# Mutational analysis of an antibody Fv designed against a SlmA-like domain protein

The target was Tetracyclin repressor SlmA-like C-terminal domain-containing protein.

Target sequence: MTTAAAELETEVRRLRIRIISLTTAQLDEAAPPAASRRAAIREALTEFSQVGSEARPVPELADQNLADQVVVLLEHGLRSARTLPEPDRENRIDTLTEAAVRLRRTLA

Starting Fv, with heavy (HC) and light (LC) chains each numbered sequentially: VH: QVQLVQSGAEVKKPGASVKVSCKAFGYIFTDSPMHWVRQAPGQGLEWVGWIRPDSGRTNYAQKFQGRVTMTRDTSISTAYMELSRLRSDDTAVYYCARKDTEKSIMDIWGQGTMVTVSS VL: DIQMTQSPSSVSASVGDRVTIACRASESIIQYLNWYQQRPGKAPQLLIYAASKLQSGVPSRFSGSGSGTDFTLTINSLQPEDFATYYCQQDYRRPYTFGGGTKLEIK

The two are predicted to dock like this:
């Protein structure tokens, strides 16, 4: 039986693979309404923190760190959700999955 | 060819339950979430919820929580939506729709099942 | 819940006309807006996703634009088969709400 956590982890792996595959030129390409794929990723990191990390500021790091930042914030959000009682736990995890899928669609 | 085929029209009395089926053809049933959307006569579309066929996990719009149950049978690639304690304002066409996982869009819809609730 | 408001509720136009339909979200949905066509007695069919991307098999006379809260569907050179009701839908967050619809009638 696939859990909500397992579904989120699948989307985390998909995002990591996608972001690692992007060249600097591809990161610079427009991803409307975001100015670039890079900007879209940074906007998503802010959203992941809002949902899963109490909106802690996300440091702006070099491009080579973008995939790791996505993984760290989504995995932290998952760990944080596990401290919640149901149905809040499952709802939080599914909200993070929703956000991860939105980013993957933008980066396609 | 990818297709969703739904069960036939139903007439029910208030207080009864209805179970609508949706059989998938031409794709791997467990790969994609199945959504349910309804449409009252002469009115717009309303999202009811989704089921993930691989896990059986569901998510329902708050309006239907407590009255709707979505299930599936993976051996026959069929999703089900059951609505209980029916009332006249549940009269609608009920659609199933597959959500494509790559684009995250409802790209394939069933033909719809008319459910009429009347005394 | 994110409310989706369509205008106009109906429009009457002739073959060959250009028609625009507006959709407004009660809060930003970025570009996570879909457009559907529903012909009488039929299931909805996806036309546009991600505000502006044309679904496979959809004629190029259909186009979508907008981001944030304000979106437009445009039909250039209206054809007789375009008689239908058109719905916008946000797929930004649950519950995935639809606009009230715009019925397109041919004169």
């Amino acid at each position: 039986m696939t859990t909500a956590a397992a579904e989120l982890e699948t989307e985390v792996r998909r995002l990591r693979i996608r972001i690692i595959s992007l060249t600097t030129a591809q990161l610079d390409e427009a991803a409307p309404p975001a100015a670039s794929r890079r900007a879209a990723i940074r906007e998503a990191l802010t959203e992941f923190s809002q949902v899963g990390s109490e909106a802690r500021p996300v440091p702006e790091l070099a491009d080579q760190n973008l995939a790791d930042q996505v993984v760290v914030l989504l995995e932290h959000g998952l760990r944080s959700a596990r401290t919640l009682p149901e149905p809040d736990r499952e709802n939080r995890i599914d909200t993070l999955t929703e956000a991860a899928v939105r980013l993957r669609r933008t980066l396609a | 060819q990818v297709q969703l085929v739904q069960s036939g029209a139903e007439v029910k009395k208030p207080g009864a339950s209805v179970k609508v089926s949706c059989k998938a053809f031409g794709y791997i049933f467990t790969d994609s979430p199945m959504h349910w959307v309804r449409q009252a006569p002469g009115q717009g579309l309303e999202w009811v919820g989704w089921i993930r066929p691989d896990s059986g996990r569901t998510n329902y719009a708050q309006k239907f929580q407590g009255r709707v149950t979505m299930t599936r049978d993976t051996s026959i690639s069929t999703a089900y939506m059951e609505l209980s304690r029916l009332r006249s304002d549940d009269t609608a066409v009920y659609y199933c729709a597959r959500k494509d996982t790559e684009k995250s869009i409802m790209d394939i819809w069933g033909q719809g099942t008319m459910v009429t609730v009347s005394s | 819940d994110i409310q989706m408001t369509q205008s106009p509720s109906s429009v009457s136009a002739s073959v060959g006309d250009r028609v625009t339909i507006a959709c407004r979200a009660s809060e930003s949905i970025i570009q996570y807006l879909n457009w559907y066509q529903q012909r009488p007695g039929k299931a909805p069919q996806l036309l546009i996703y991600a505000a502006s991307k044309l679904q496979s098999g959809v004629p190029s006379r259909f186009s979508g634009s907008g981001s944030g809260t304000d979106f437009t569907l445009t039909i250039n050179s209206l054809q007789p088969e375009d008689f239908a009701t058109y719905y916008c839908q946000q797929d930004y967050r649950r519950p995935y709400t639809f606009g009230g619809g715009t019925k397109l009638e041919i004169k």

No binder was made or assayed, and all structures and outcomes are computed predictions.

## Design 1: HC Met57 and LC Lys91

With methionine in place of HC Arg57 and lysine in place of LC Asp91, predicted binding was severely impaired relative to the starting Fv, which remained the incumbent. HC Arg57, in CDR-H2, had formed salt bridges with target Glu7, Glu90 and Asp94, while LC Asp91, in CDR-L3, had paired with target Arg105. The variant had no reliable pose. Lost charge pairing at either site could have been responsible.

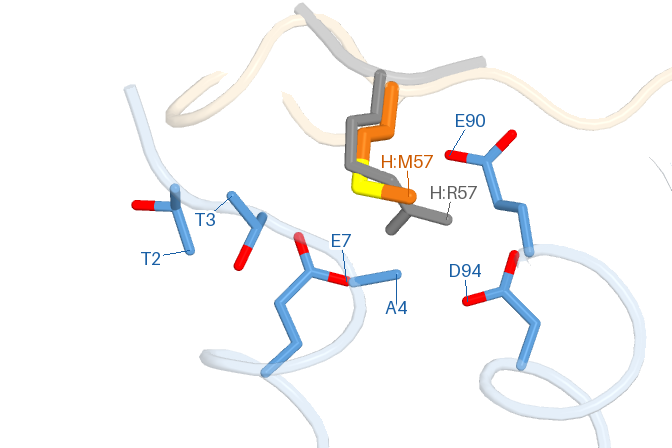
Methionine (orange) in place of HC Arg57 (gray), with target residues including Glu7, Glu90 and Asp94 in blue. These views use one predicted model apiece and draw its polar contacts as dashes; the text goes by what most predictions agree on, which may be fewer bonds.

## Design 2: HC Gly52, HC His57 and LC Met31

This variant carried glycine in place of HC Arg52, histidine in place of HC Arg57 and methionine in place of LC Gln31. The computed verdict was neutral for binding, and the incumbent stayed. The arginines' salt bridges disappeared, as did the hydrogen bond from LC Gln31 to target Thr106. However, HC His57 hydrogen-bonded to target Thr3 and Asp94, and target Glu7 gained contacts with HC Trp50 and Ser55 while escaping the like charge of HC Asp54. These gains may have offset the losses.

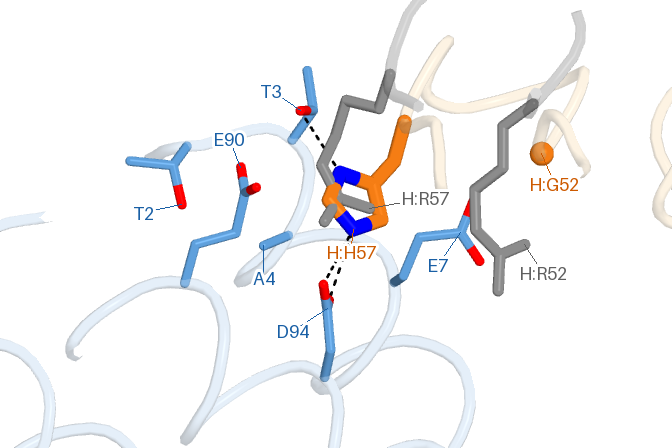
Histidine in place of HC Arg57 and glycine in place of HC Arg52, with target Thr3, Glu7, Glu90 and Asp94.

## Design 3: HC Tyr57, HC Asp102 and LC Arg92

With tyrosine in place of HC Arg57, aspartate in place of HC Glu102 and arginine in place of LC Tyr92, predicted binding went down sharply. The complex could not be modelled with confidence. Tyrosine removed a positive charge from the target's acidic patch, and arginine added one where LC Tyr92 had rested against target Arg102. Both seemed likelier causes than shortening HC Glu102, which had only grazed the target.

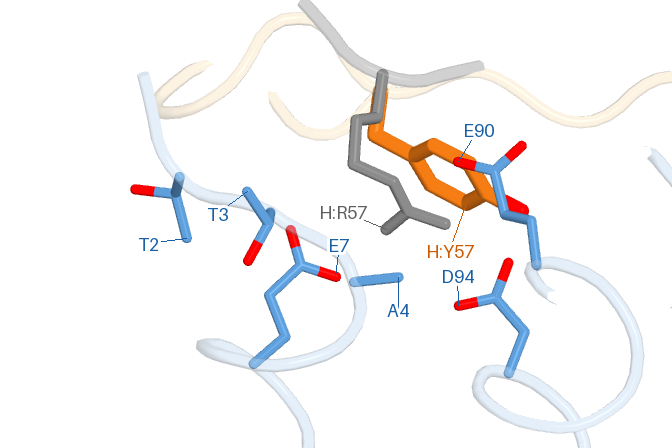
Tyrosine in place of HC Arg57, with target Glu7, Glu90 and Asp94.

## Design 4: HC Asn57 and LC Trp91

Upon introduction of asparagine in place of HC Arg57 and tryptophan in place of LC Asp91, the complex was predicted to form far less readily. No dependable pose emerged. Neither neutral residue could reproduce the original salt bridges, and the bulky indole may also have crowded target Arg105.

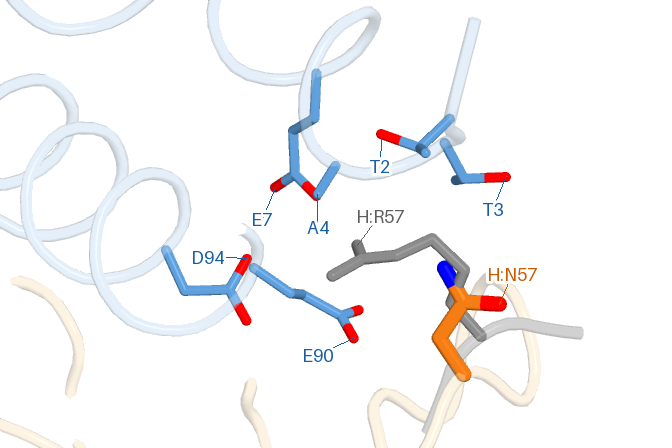
Asparagine in place of HC Arg57, with target Glu7, Glu90 and Asp94.

## Design 5: HC Tyr52, HC Asp101 and LC Asn94

The binder received tyrosine in place of HC Arg52, aspartate in place of HC Thr101 and asparagine in place of LC Arg94. The predicted outcome for binding was a steep decline. In the incumbent, HC Arg52 paired with target Glu7, the HC Thr101 backbone hydrogen-bonded to target Arg104, and LC Arg94 formed salt bridges with target Asp94 and Glu98. The variant's placement was uncertain, but withdrawing positive charge from these acidic residues was a plausible cause.

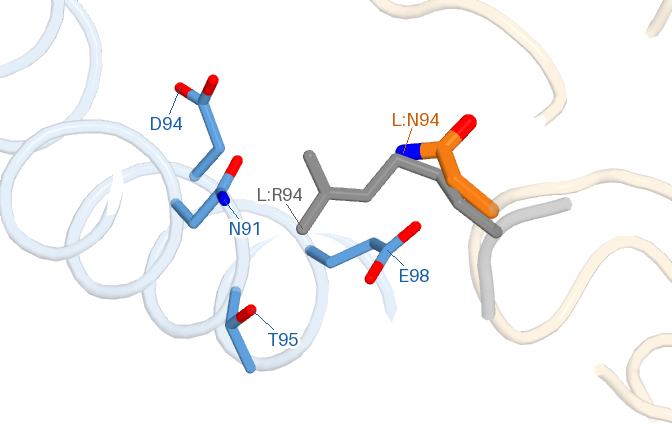
Asparagine in place of LC Arg94, with target Asn91, Asp94, Thr95 and Glu98.

## Design 6: HC Arg104

With arginine in place of HC Ser104, the target was expected to be bound far worse than by the incumbent. The small CDR-H3 serine had lain against target Arg105. No credible pose was obtained, so the likely explanation, repulsion or crowding between the arginines, remained an inference.

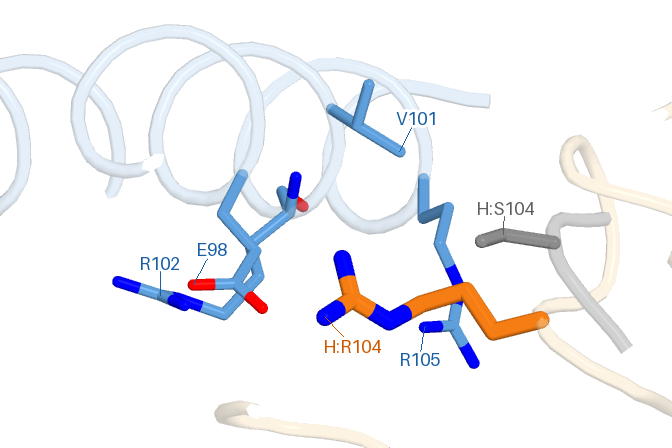
Arginine in place of HC Ser104, with target Val101, Arg102 and Arg105.

## Design 7: LC Leu94

Modelled binding with leucine in place of LC Arg94 was severely impaired, and the Fv found no well-defined position. The CDR-L3 arginine had lain along a target helix, pairing with its Asp94 and Glu98 and hydrogen-bonding to its Thr95. Leucine offers neither charge nor side-chain hydrogen bonds, so this isolated mutation suggested that hydrophobic packing was insufficient here.

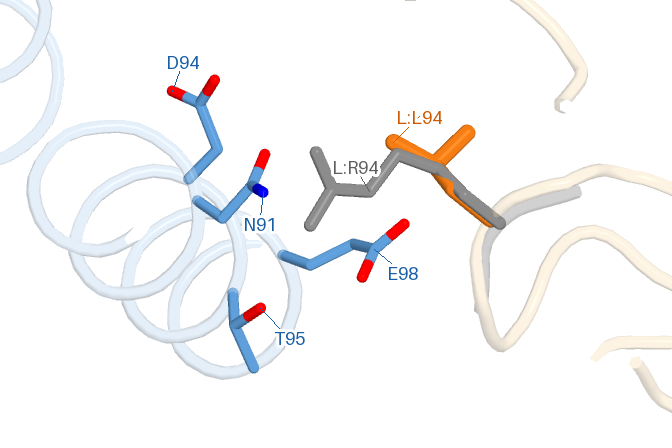
Leucine in place of LC Arg94, with target Asp94, Thr95 and Glu98.

## Design 8: HC Ser54 and HC Lys57

The mutations were serine in place of HC Asp54 and lysine in place of HC Arg57. The computed verdict was strongly destabilizing for binding, with no reliable pose. Charge alone did not explain this, since serine removed a like charge near target Glu7 and lysine stayed positive. Lysine's amine may have failed to span the acidic patch as the broader guanidinium group had, although the mutations were not separated.

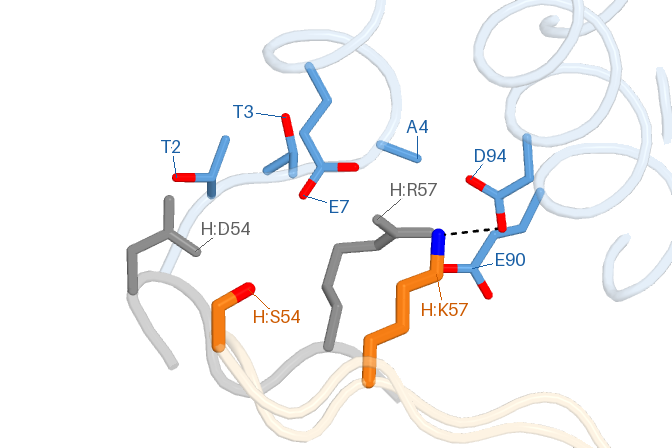
Lysine in place of HC Arg57 and serine in place of HC Asp54, with target Glu7, Glu90 and Asp94.

## Design 9: HC Asp104 and LC Tyr31

With aspartate in place of HC Ser104 and tyrosine in place of LC Gln31, predicted binding went up, and this design became the incumbent. HC Asp104 still lay against target Arg105, now with a complementary charge, though without a salt bridge. LC Tyr31 kept contact with target Pro33, but the hydrogen bonds from LC positions 31 and 32 to target Thr106 were lost. Elsewhere, HC Trp50 met target Asp94, HC Asn59 hydrogen-bonded to target Asn91, and LC Lys53 reached the backbone of target Pro32. Neither mutation could be credited alone.

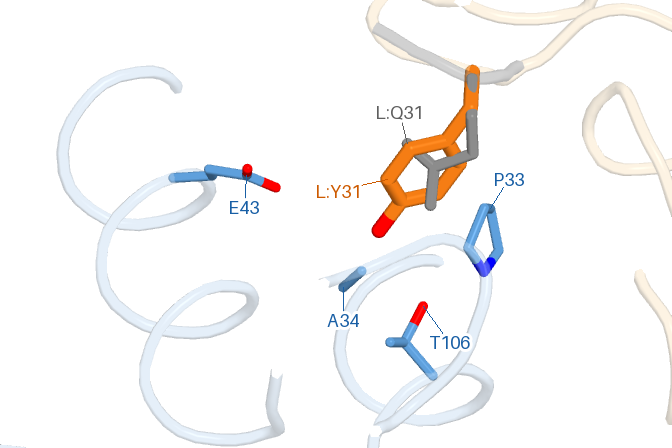
Tyrosine in place of LC Gln31, with target Pro33 and Thr106.

## Design 10: LC Thr94

Upon introduction of threonine in place of LC Arg94, the complex was predicted to form far less readily than with the new incumbent. The arginine had hydrogen-bonded to target Thr95 and the backbone of target Asn91, and had paired with target Glu98. The variant could not be placed reliably. Threonine, although polar, probably lacked the necessary reach and charge.

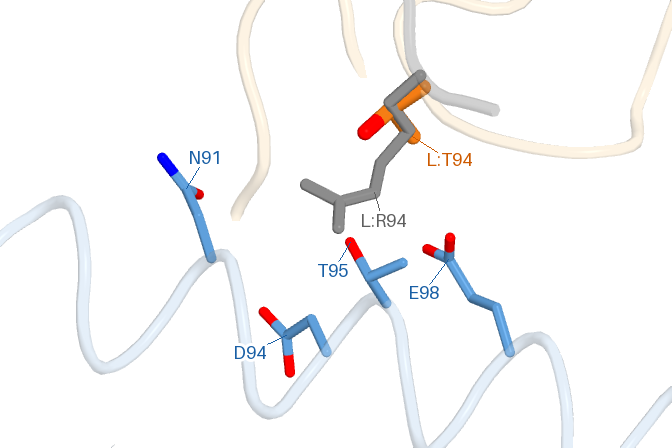
Threonine in place of LC Arg94, with target Asn91, Thr95 and Glu98.

## Design 11: HC Leu52, HC Arg104 and LC Met32

The binder received leucine in place of HC Arg52, arginine in place of HC Asp104 and methionine in place of LC Tyr32. The result was a decline in predicted binding. In a shifted pose, HC Leu52 lacked the salt bridge to target Glu7, and HC Arg104 sat near the like charge of target Arg105. LC Met32 touched target Arg105 as well as Arg102, but the electrostatic costs presumably outweighed any gain in packing.

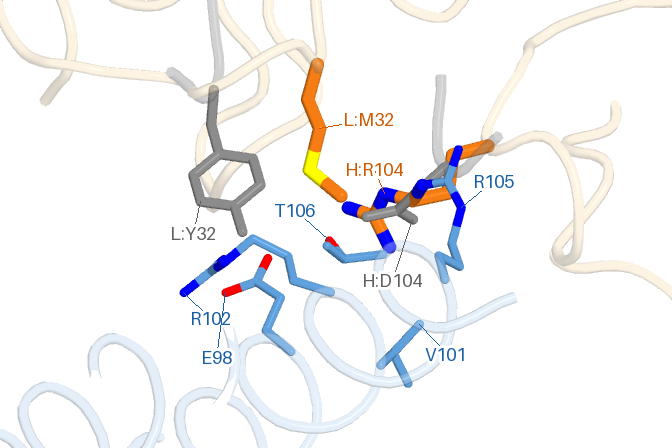
Arginine in place of HC Asp104 and methionine in place of LC Tyr32, with target Arg102 and Arg105.

## Design 12: HC Ser101, LC Gln31 and LC Phe32

With serine in place of HC Thr101, glutamine back in place of LC Tyr31 and phenylalanine in place of LC Tyr32, the target was expected to be bound far better than by the incumbent. All three mutations were carried forward.

LC Phe32, in CDR-L1, lay against target Arg102 and Arg105, whereas the incumbent's tyrosine had met only the former. Aromatic rings generally suit the flat, cationic ends of arginines. HC Ser101 made little contact and lost threonine's backbone hydrogen bond to target Arg105, but target Arg104 gained a salt bridge with HC Asp104 and a hydrogen bond with the HC Glu102 backbone. Ring packing and adjustment of CDR-H3 may both have contributed.

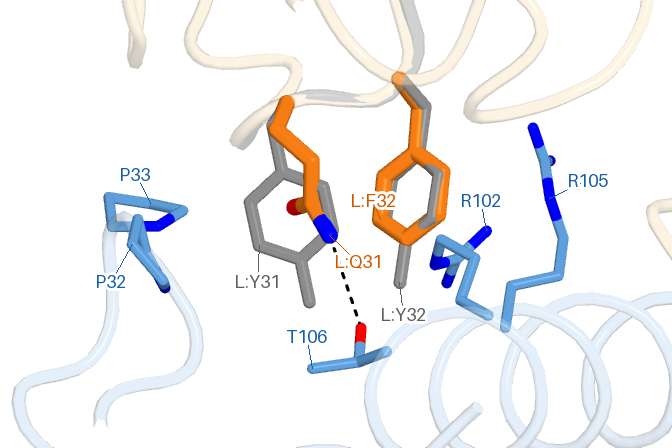
Glutamine in place of LC Tyr31 and phenylalanine in place of LC Tyr32, with target Pro33, Arg102 and Arg105.

## Design 13: HC His101, LC Glu30 and LC Leu94

With histidine in place of HC Ser101, glutamate in place of LC Ile30 and leucine in place of LC Arg94, computed binding was greatly impaired. HC His101 gained a hydrogen bond to target Arg14, and LC Glu30 stayed against target Pro33. LC Leu94 touched target Glu98 without any of arginine's polar contacts, and LC Tyr96 lost its hydrogen bond to that glutamate. Given design 7, leucine was the likeliest cause.

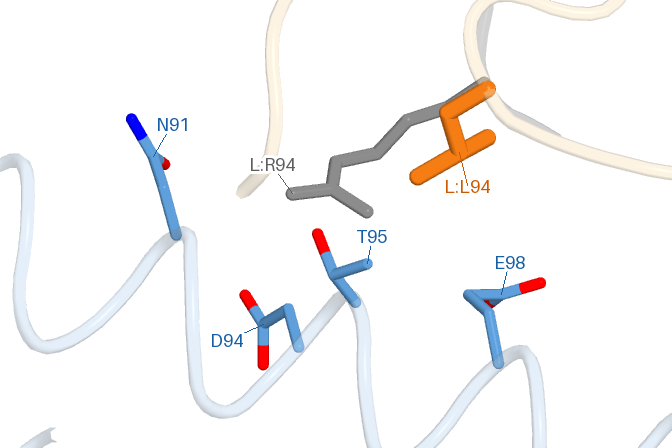
Leucine in place of LC Arg94, with target Asn91, Asp94, Thr95 and Glu98.

## Design 14: HC Ser53

The sole mutation was serine in place of HC Pro53. The computed verdict was stabilizing for binding, and the design became the incumbent. Neither residue contacted the target consistently, so the effect appeared indirect. Target Asp94 gained a salt bridge with HC Arg52 and a hydrogen bond with HC Asn59, and HC Asp54 no longer sat close to target Glu7, although the HC Glu102 backbone lost its bond to target Arg104. Removing proline's backbone constraint may have let CDR-H2 fit the acidic patch better.

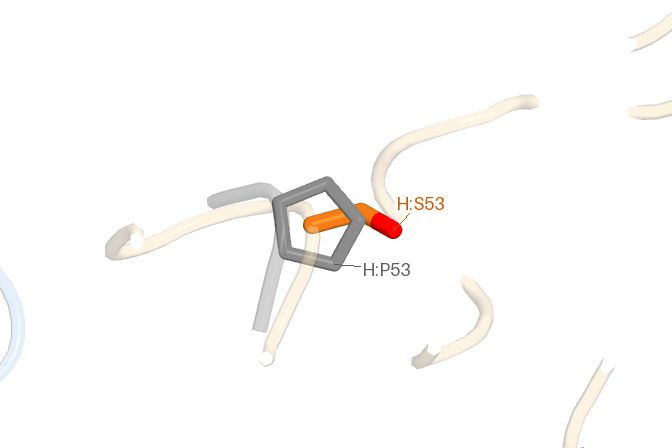
Serine in place of HC Pro53, with no target residue near enough to be drawn.

## Design 15: LC Phe92

With phenylalanine in place of LC Tyr92, predicted binding stayed about level, and the incumbent was retained. Both residues rested against target Arg102 and hydrogen-bonded to it through their backbone, suggesting that the tyrosine hydroxyl contributed little.

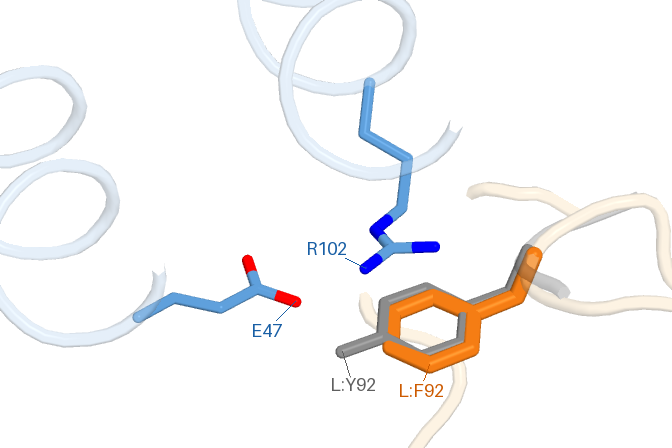
Phenylalanine in place of LC Tyr92, with target Glu47 and Arg102.

## Design 16: HC Ile53, LC Asn31 and LC Leu32

Upon introduction of isoleucine in place of HC Ser53, asparagine in place of LC Gln31 and leucine in place of LC Phe32, the complex was predicted to form far less readily. HC Ile53 made no lasting contact, but HC Arg52 lost its salt bridge to target Asp94 and HC Asp54 again approached target Glu7. LC Leu32 still touched target Arg102 and Arg105, and LC position 31 remained peripheral. A branched residue constraining CDR-H2, loss of the aromatic ring, or both could have been responsible.

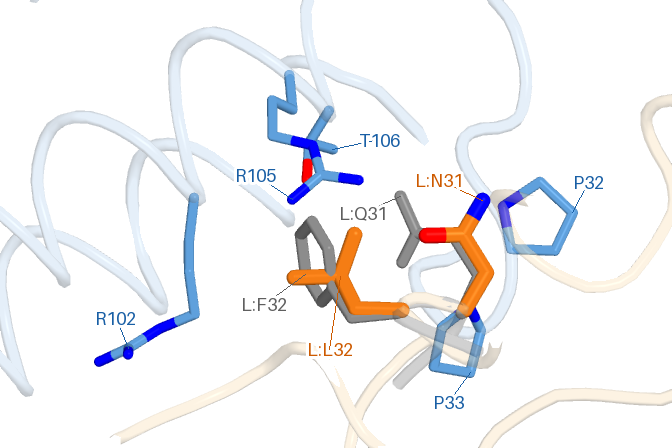
Leucine in place of LC Phe32 and asparagine in place of LC Gln31, with target Pro33, Arg102 and Arg105.

## Final design

Design 14 was the best overall, with predicted binding far better than that of the starting Fv. It carried serine in place of HC Pro53 and of HC Thr101, aspartate in place of HC Ser104, and phenylalanine in place of LC Tyr32.

Final sequence: VH: QVQLVQSGAEVKKPGASVKVSCKAFGYIFTDSPMHWVRQAPGQGLEWVGWIRSDSGRTNYAQKFQGRVTMTRDTSISTAYMELSRLRSDDTAVYYCARKDSEKDIMDIWGQGTMVTVSS VL: DIQMTQSPSSVSASVGDRVTIACRASESIIQFLNWYQQRPGKAPQLLIYAASKLQSGVPSRFSGSGSGTDFTLTINSLQPEDFATYYCQQDYRRPYTFGGGTKLEIK

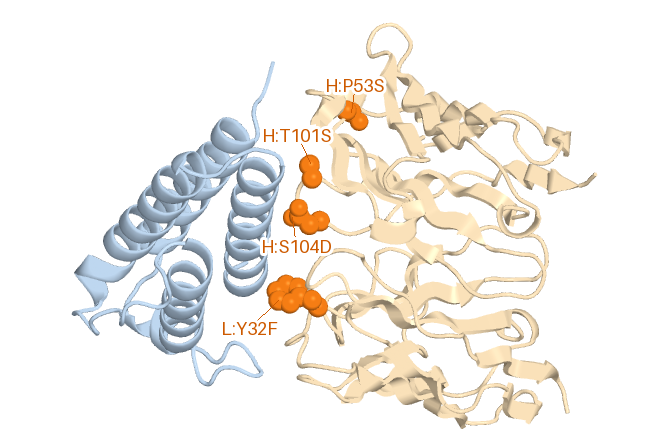
The final complex, with the target pale blue, the binder pale orange and side chains that differ from the start as orange spheres.

## What the predictions favored

The predictions favored a binder matched to oppositely charged regions of the target's helices. The target's acidic Glu7, Glu90, Asp94 and Glu98 were met by arginines at HC 52, HC 57 and LC 94. Support was firmest for LC Arg94, where even single replacements were very costly. The HC arginines were replaced without penalty only in the design combining HC Gly52 and His57. At HC 53, serine was preferred to proline, apparently because of how it positioned its neighbours.

The target's basic Arg102, Arg104 and Arg105 were best served by aspartates at HC 104 and LC 91, phenylalanine at LC 32, and tyrosine or phenylalanine at LC 92, although most of this evidence came from combined mutations. The predictions argued against adding positive charge beside these arginines, especially at HC 104, and against shorter, uncharged side chains at LC 94.